# Side-chain recognition between a minibinder and a DUF4926 protein

The target is a DUF4926 domain-containing protein from Cytophagia, and the binder is a helical minibinder of 68 residues.

Target sequence: MKFELYTQAALSTSIPKYGLREGDVVTLVEFLEGDENLPNAYICEVFNAVGDTIAVCTVKENQLYALSKNEILHVRTLEAA

Starting design: GKKSSQEKEYEENKDLVKKYADEIRKDYGLPADSSNKEVYDKFIEEEPEQNQDKLTAAYMLLYEIRNQ

Predicted starting complex, target first:
């Protein structure tokens, strides 16, 4: 496991189904062990700015990156469909 | 009672796993009675990253195969 469960990480890819983009913050809630052909992944919960869940999605470990001390969080408005 | 995230996710995905396993059988020409291992192997061979529901189902199929 590269990341600790119940911590936050950022997407290094987009997830168009949920309107999610690179840099969006997710919470890691479960680890999914892969095999030699399927990489490890996490079930991720995504919250809006007021704490509502807007997505639960599976994200591969290599499509996540750790937040760093040199980064400041910013707000992005979700676009209407 | 409150279930663990992993157990809850598996139980909520059982019907979804069956649905997408059957879709994989149909899409890739596998028999309706093919095993979950055959379905998993076919999914891995063809397109492992196309759909969030299929991706989650693939991990659940792998979990089932390991815990048989």
């Amino acid at each position: 496991m590269k990341f600790e469960l119940y911590t936050q990480a950022a997407l290094s890819t987009s997830i168009p189904k949920y309107g999610l983009r690179e840099g969006d913050v997710v919470t890691l809630v479960e680890f999914l062990e892969g095999d030699e052909n399927l990489p490890n992944a996490y079930i991720c919960e995504v919250f809006n700015a007021v704490g509502d869940t807007i997505a639960v999605c599976t994200v591969k470990e290599n499509q996540l990156y750790a937040l760093s001390k040199n980064e400041i969080l910013h707000v992005r408005t979700l676009e209407a469909a | 009672g409150k279930k663990s995230s992993q157990e809850k996710e598996y139980e909520e995905n059982k019907d979804l796993v069956k649905k997408y396993a059957d879709e994989i059988r149909k899409d890739y020409g596998l028999p309706a009675d093919s095993s979950n291992k055959e379905v998993y192997d076919k999914f891995i061979e063809e397109e492992p990253e196309q759909n969030q529901d299929k991706l989650t189902a693939a991990y659940m199929l792998l979990y089932e195969i390991r815990n048989q």

All structures and outcomes here are computed rather than measured, with each effect inferred by comparing predicted complexes.

The starting design rests mainly on its third helix. There, binder Y59 lies among target L32, E33, L38, P39, A41 and T58, while binder Q52, L55 and T56 gather around target T58. Farther along, binder L62 and R66 meet the target loop that runs from E33 to D35.

From the second helix, binder Y40 and I44 cover the continuation of that loop at target D35, N37 and L38. The first helix brings binder Q6 to target E30 and binder E9 to target I43. Salt bridges join binder E49 to target K60 and binder D53 to target K17.

## Step 1: D53Q

D53Q, in the third helix, is predicted to be neutral. The aspartate forms a salt bridge with target K17, whereas the uncharged glutamine only grazes that lysine. The ion pair seems to contribute little, as is common where water competes for both charges. The starting design remains the running best.

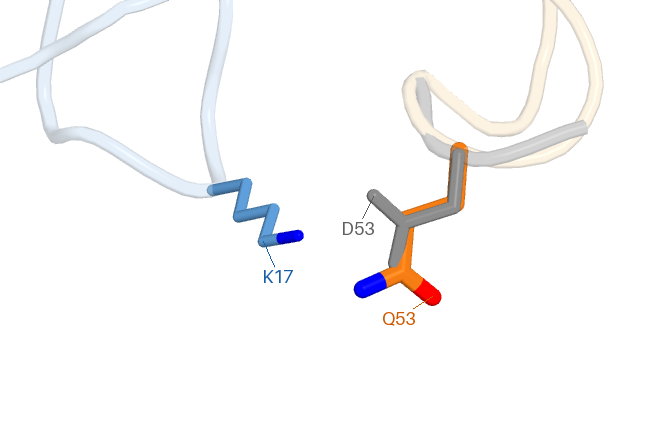
D53Q beside target K17, with the old side chain in gray, the new one in orange and the target in blue. The close-ups each come from a single predicted structure, whose polar contacts are dashed; a bond that most other predictions lack is treated as absent in the text.

## Step 2: L62H/R66N

With L62H/R66N, near the end of the third helix, computed binding goes down. Leucine rests against target G34 and D35, but histidine lies against target L38 instead. Arginine hydrogen-bonds to the backbone of target E33 and G34, while the shorter asparagine finds no lasting partner. Binder Y40 also loses its packing against target D35. This step cannot divide the cost between the substitutions, and neither is kept.

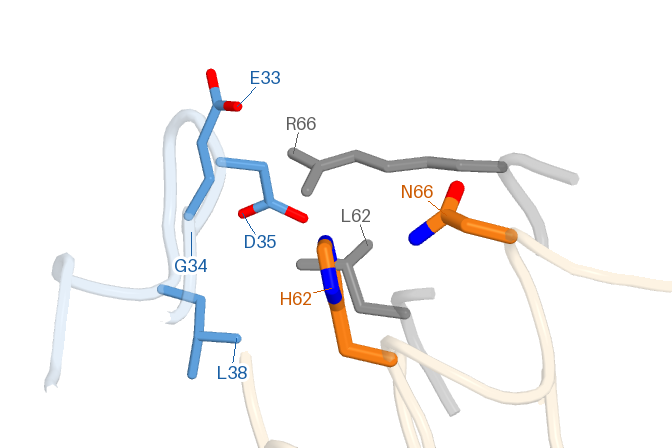
L62H/R66N with target E33, G34, D35 and L38.

## Step 3: L62N

L62N is predicted to be deleterious. Asparagine trades the leucine's packing against target G34 and D35 for a hydrogen bond to the backbone of target E33, and binder R66 loses its bonds to the same loop. A polar group must shed water to make such a bond, so it may be a poor exchange for nonpolar contact. Leucine stays.

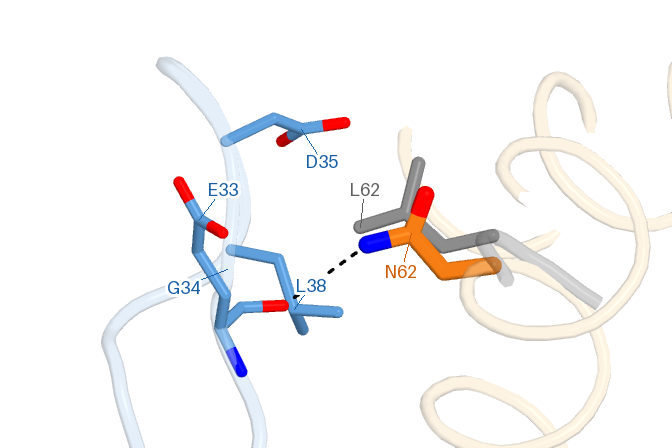
L62N near target E33, G34, D35 and L38.

## Step 4: A58P

Predicted affinity falls sharply with A58P. The original alanine only brushes target L38, and the variant cannot be placed reliably on the target, so its contacts are unknown. Proline lacks the backbone NH needed in the middle of a helix, and it probably distorts the third helix right beside binder Y59. The substitution is discarded.

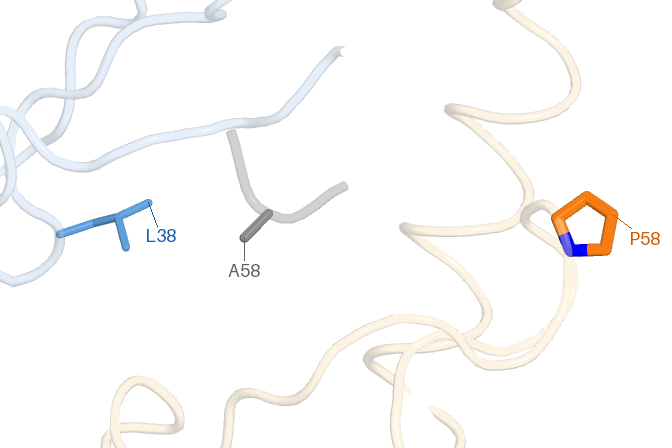
A58P near target L38, with the variant superimposed on the earlier design's pose.

## Step 5: L62M

L62M lowers computed binding. Methionine touches target G34 and D35 just as leucine does, so the local contacts do not explain the result. Elsewhere, packing is lost between binder E9 and target I43, binder Y40 and target D35, and binder L55 and target K60. Binder E9 also comes close to the like charge of target E30. The flexible side chain may let the binder settle differently, and the starting design stands.

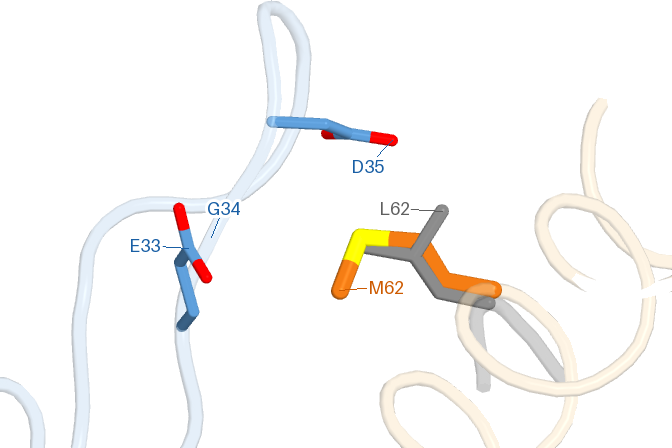
L62M alongside target E33, G34 and D35.

## Step 6: R66Y

R66Y leaves predicted affinity about where it was. The arginine's hydrogen bonds to the backbone of target E33 and G34 disappear, and tyrosine makes no persistent contact in their place. Those bonds therefore look dispensable, which suggests that the losses in steps 2 and 3 owe more to replacing binder L62. The running best keeps its arginine.

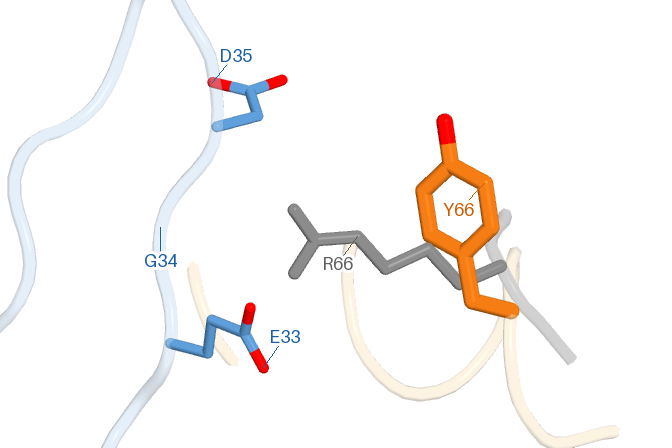
R66Y with target E33, G34 and D35.

## Step 7: E9Y

E9Y, in the first helix, is predicted to be beneficial. Glutamate and tyrosine both lie against target I43, so no new partner accounts for the gain. Plausibly, an aromatic ring suits this nonpolar strand residue better than a carboxylate does, and removing a negative charge near target E30 may also help. The E9Y design becomes the running best.

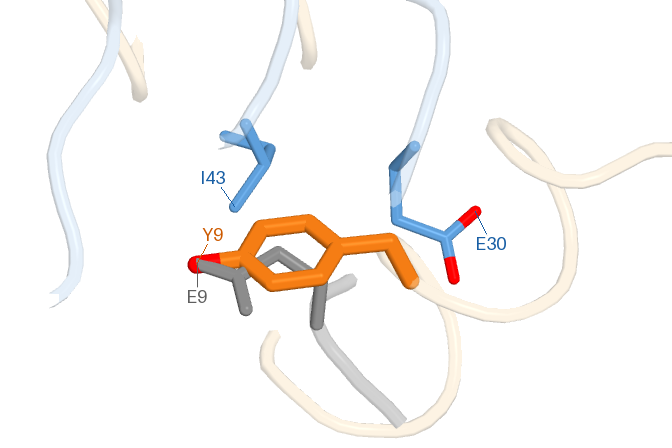
E9Y beside target E30 and I43.

## Step 8: A58L

On adding A58L, computed binding goes up by a large margin. Where alanine scarcely reaches target L38, leucine packs against it, and unlike proline it is well suited to a helix. Burying these nonpolar surfaces together is the likeliest source of the gain.

The wider interface adjusts too. Binder Q6 gains packing against target E30 and a hydrogen bond to the backbone of target F31, and binder Y9 reaches target V56. Binder Y59 and R66 lose packing against target E33, as does binder L62 against target D35. The running best is now E9Y/A58L.

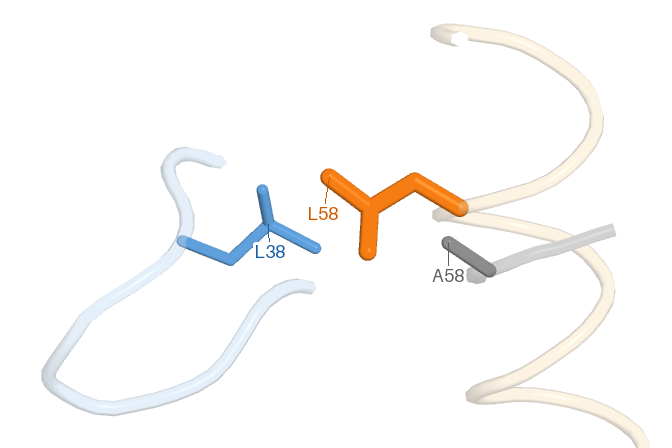
A58L next to target L38.

## Step 9: M60R

M60R, in the third helix, is predicted to be strongly deleterious. Methionine lies against target L32, and arginine gives up that contact for a salt bridge with target E30. Binder S5 and Q6 stop packing against the same glutamate, and Q6 loses its bond to the backbone of target F31, although binder L62 regains target D35. The new ion pair apparently cannot repay the lost nonpolar contact and the disturbance to the first helix. Methionine is retained.

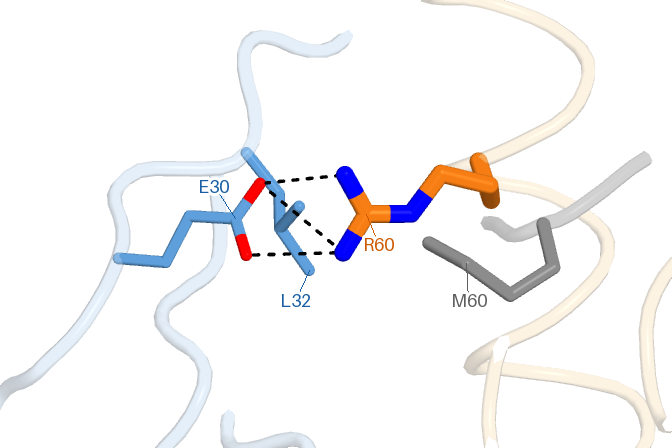
M60R with target E30 and L32.

## Step 10: Q6V/I44V

Predicted affinity rises with Q6V/I44V. In the first helix, glutamine touches target E30 and L32 and bonds to the backbone of target F31. Valine gives up that bond and sits against target E30 and I43, joining binder Y9 on the nonpolar strand surface. In the second helix, binder V44 keeps the isoleucine's contacts with target N37 and L38.

The contacts change more at binder position 6, but neither substitution is tested alone, so the credit belongs to the pair. Both are carried forward, making Q6V/E9Y/I44V/A58L the running best.

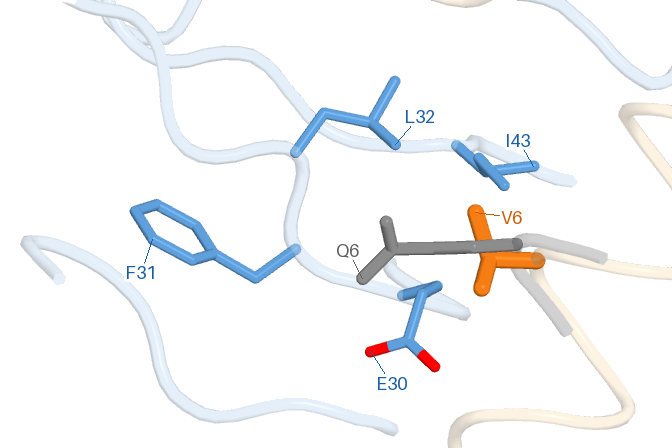
Q6V among target E30, F31, L32 and I43.

## Step 11: Y9P

With Y9P, computed binding goes down. In the running best, the tyrosine now spans target I43, V56 and C57 and hydrogen-bonds to the backbone and side chain of target T58. Proline keeps only the contact with I43 and may also strain the first helix.

Other contacts rearrange: binder S5, V6 and Q52 pick up target E30, L32 and C57 respectively, while binder V44 loses target L38 and binder Q52 loses target K17. Tyrosine stays.

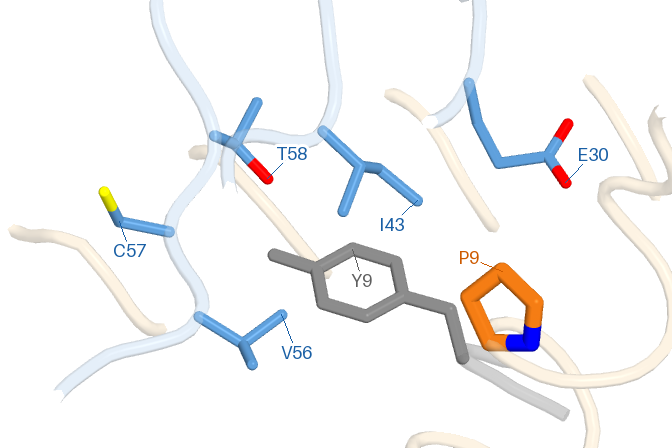
Y9P with target E30, I43, V56, C57 and T58.

## Step 12: K2I

K2I, at the start of the first helix, is predicted to be neutral. The lysine makes only glancing contact with target Y6 and E30, and isoleucine has no consistent partner. A hydrophobic side chain presumably has little to bury this far out on the rim. The running best is unchanged.

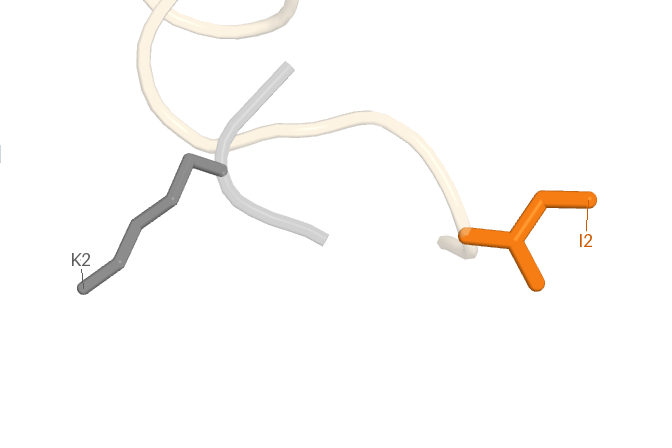
K2I, with the old binder superimposed on the new pose and no target residue near enough to draw.

## Step 13: Y40E/D53A

Y40E/D53A lowers predicted affinity. In the second helix, tyrosine packs against target D35 and L38 and hydrogen-bonds to D35. Glutamate loses these contacts and puts a negative charge beside that aspartate. In the third helix, alanine removes the salt bridge to target K17. New contacts, including a salt bridge between binder K37 and target D35, do not make up the difference.

Since losing the bridge to target K17 was tolerated in step 1, Y40E is the likelier cause, though it is not isolated here. Neither substitution is kept.

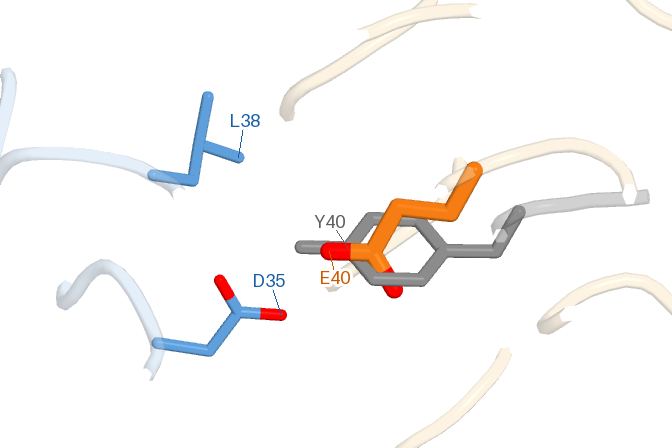
Y40E beside target D35 and L38.

## Step 14: Y9D/Y40D

Computed binding drops steeply with Y9D/Y40D. Binder D9 still touches target I43, but it loses the tyrosine's reach to target V56, C57 and T58 and sits near the like charge of target E30. Binder D40 similarly faces target D35, without the tyrosine's packing or hydrogen bond. Among other shifts, binder V44 parts from target L38 and binder Y59 from target P39.

Lost packing and charge repulsion probably combine at each site, in shares that cannot be separated. Both tyrosines remain.

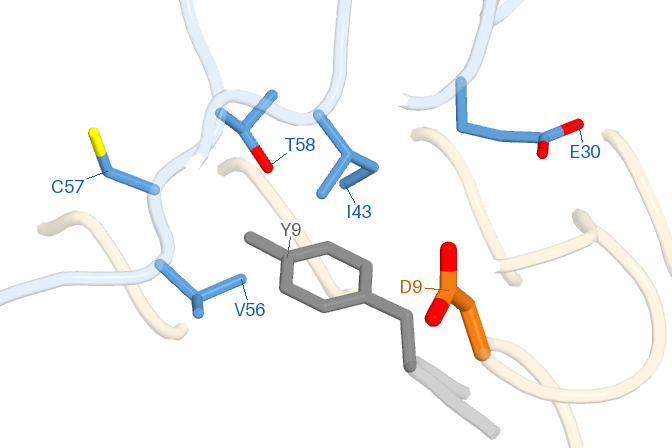
Y9D near target E30, I43, V56, C57 and T58.

## Step 15: L55I/Y59A

L55I/Y59A, in the third helix, is predicted to be highly deleterious. In the running best, binder L55 rests on target T58, while binder Y59 nestles among target L32, L38, P39, A41 and T58 and bonds to the backbone of P39. The variant has no trustworthy bound position from which to read new contacts. Removing the central ring is the obvious suspect, although a β-branched isoleucine could also fit the helix less well. The pair is dropped.

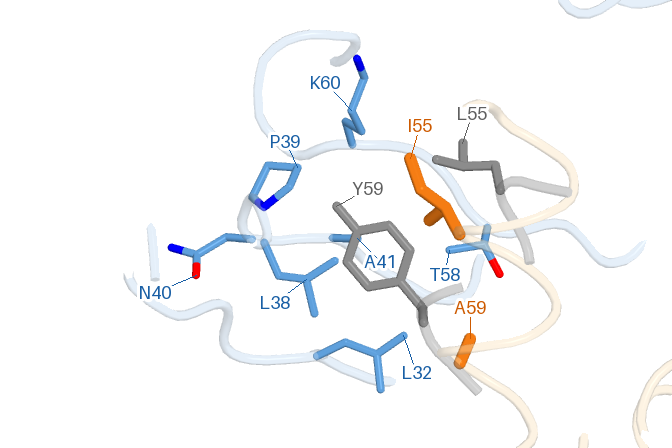
L55I/Y59A with target L32, L38, P39, A41, T58 and K60.

## Step 16: Y9M

Predicted affinity falls with Y9M. Methionine keeps the contact with target I43 but not the tyrosine's contacts with target V56, C57 and T58, while binder Q52 picks up C57. Because methionine is nonpolar and comfortable in a helix, those qualities alone seem insufficient here. The site may call for a broader, more rigid side chain, and the running best keeps its tyrosine.

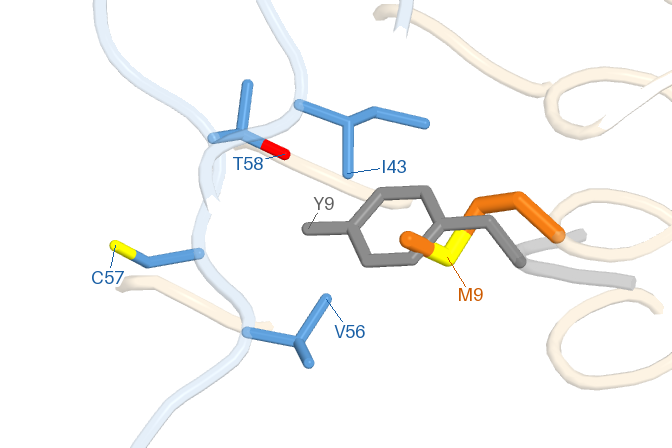
Y9M alongside target I43, V56, C57 and T58.

## Step 17: Y9F

Y9F is predicted to be neutral. Phenylalanine preserves the packing across target I43, V56 and C57, but has no hydroxyl to bond with target T58. Taken with the glutamate, proline, aspartate and methionine variants, this suggests that the aromatic ring supplies most of the benefit at binder position 9. The substitution is not carried forward.

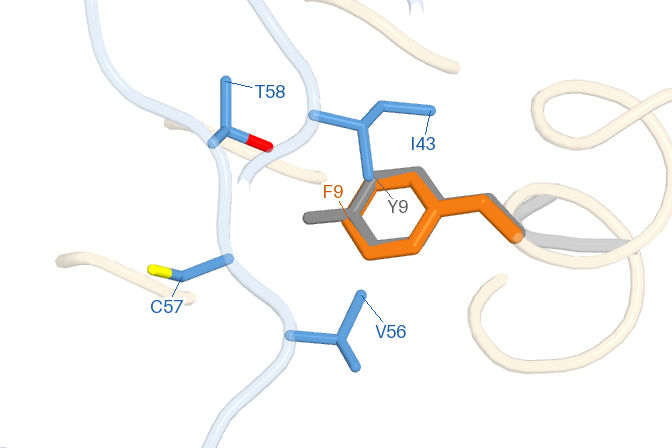
Y9F with target I43, V56, C57 and T58.

## Step 18: V6M/Y59L

With V6M/Y59L, computed binding goes down sharply. Methionine keeps the valine's contact with target E30 but exchanges target I43 for L32. Leucine still meets target L32 and L38, yet lacks the tyrosine's packing against target P39, A41 and T58 and its backbone hydrogen bond. Binder L55 and L62 gain target P39 and D35 respectively, while binder V44 and Q52 lose target L38 and K17.

As in step 15, a large loss accompanies the removal of binder Y59, perhaps because its site is left underfilled, but a second substitution again prevents firm attribution. Neither is kept.

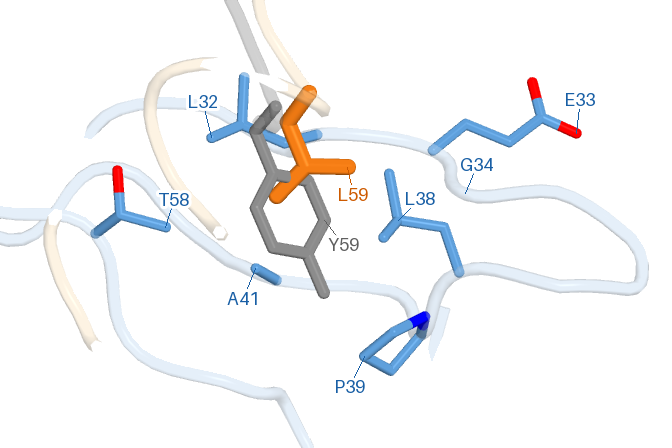
Y59L among target L32, L38, P39, A41 and T58.

## Step 19: Q52I

Q52I, early in the third helix, leaves predicted affinity essentially unchanged. Both side chains lie against target I15 and K17. Isoleucine loses the hydrogen bond to the backbone of target T58 and adds contact with target C57. Binder V6 also gains packing against target L32, as does binder D53 against target K17. The added packing may roughly offset the lost bond, and the running best keeps its glutamine.

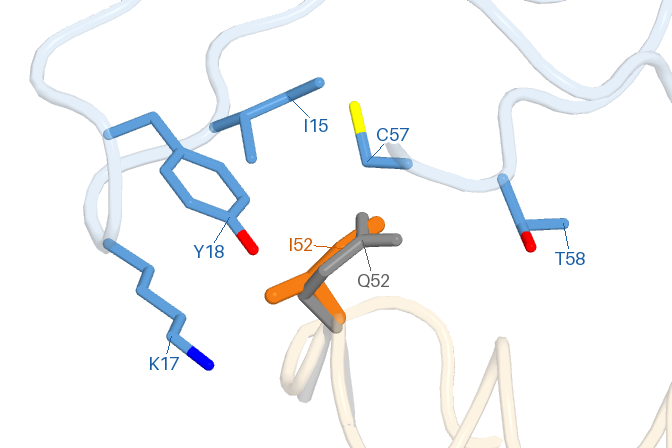
Q52I with target I15, K17, Y18, C57 and T58.

## The final design

The best design overall is Q6V/E9Y/I44V/A58L, assembled in steps 7, 8 and 10. Its computed binding is far better than that of the starting design, and its interface is predicted with confidence.

Final sequence: GKKSSVEKYYEENKDLVKKYADEIRKDYGLPADSSNKEVYDKFVEEEPEQNQDKLTALYMLLYEIRNQ

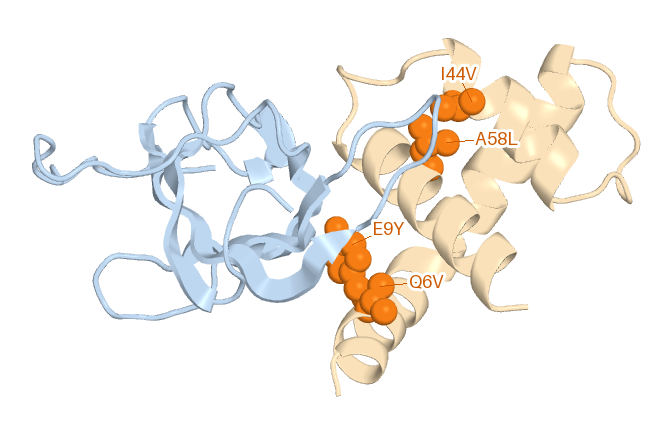
The whole final complex, with the target in pale blue, the binder in pale orange and the side chains of Q6V/E9Y/I44V/A58L as orange spheres.

## What this target wants from a binder

The predictions favor well-fitted nonpolar contact with the surface around target L32 and L38 and with the strand residues I43, V56 and C57. On the binder's third helix, this means leucine at 58 against target L38, the clearest single gain, and methionine at 60 against target L32. Tyrosine at binder position 59 appears central, though it was only replaced in paired substitutions. At binder position 62, leucine is preferred to asparagine, methionine and probably histidine.

On the first helix, the predictions favor an aromatic ring at position 9, where tyrosine and phenylalanine serve about equally. Valines at binder positions 6 and 44 are favored as a pair. Tyrosine at binder position 40 seems to suit target D35 and L38, again on evidence from paired substitutions.

Several polar contacts look negotiable: the salt bridge of binder D53 and the hydrogen bonds of binder Y9, Q52 and R66 can each be given up with little predicted effect. The changes to avoid are proline within the contacting helices, acidic side chains facing target E30 or D35, smaller replacements for the interface's aromatic rings, and trading the packing against target L32 for a salt bridge.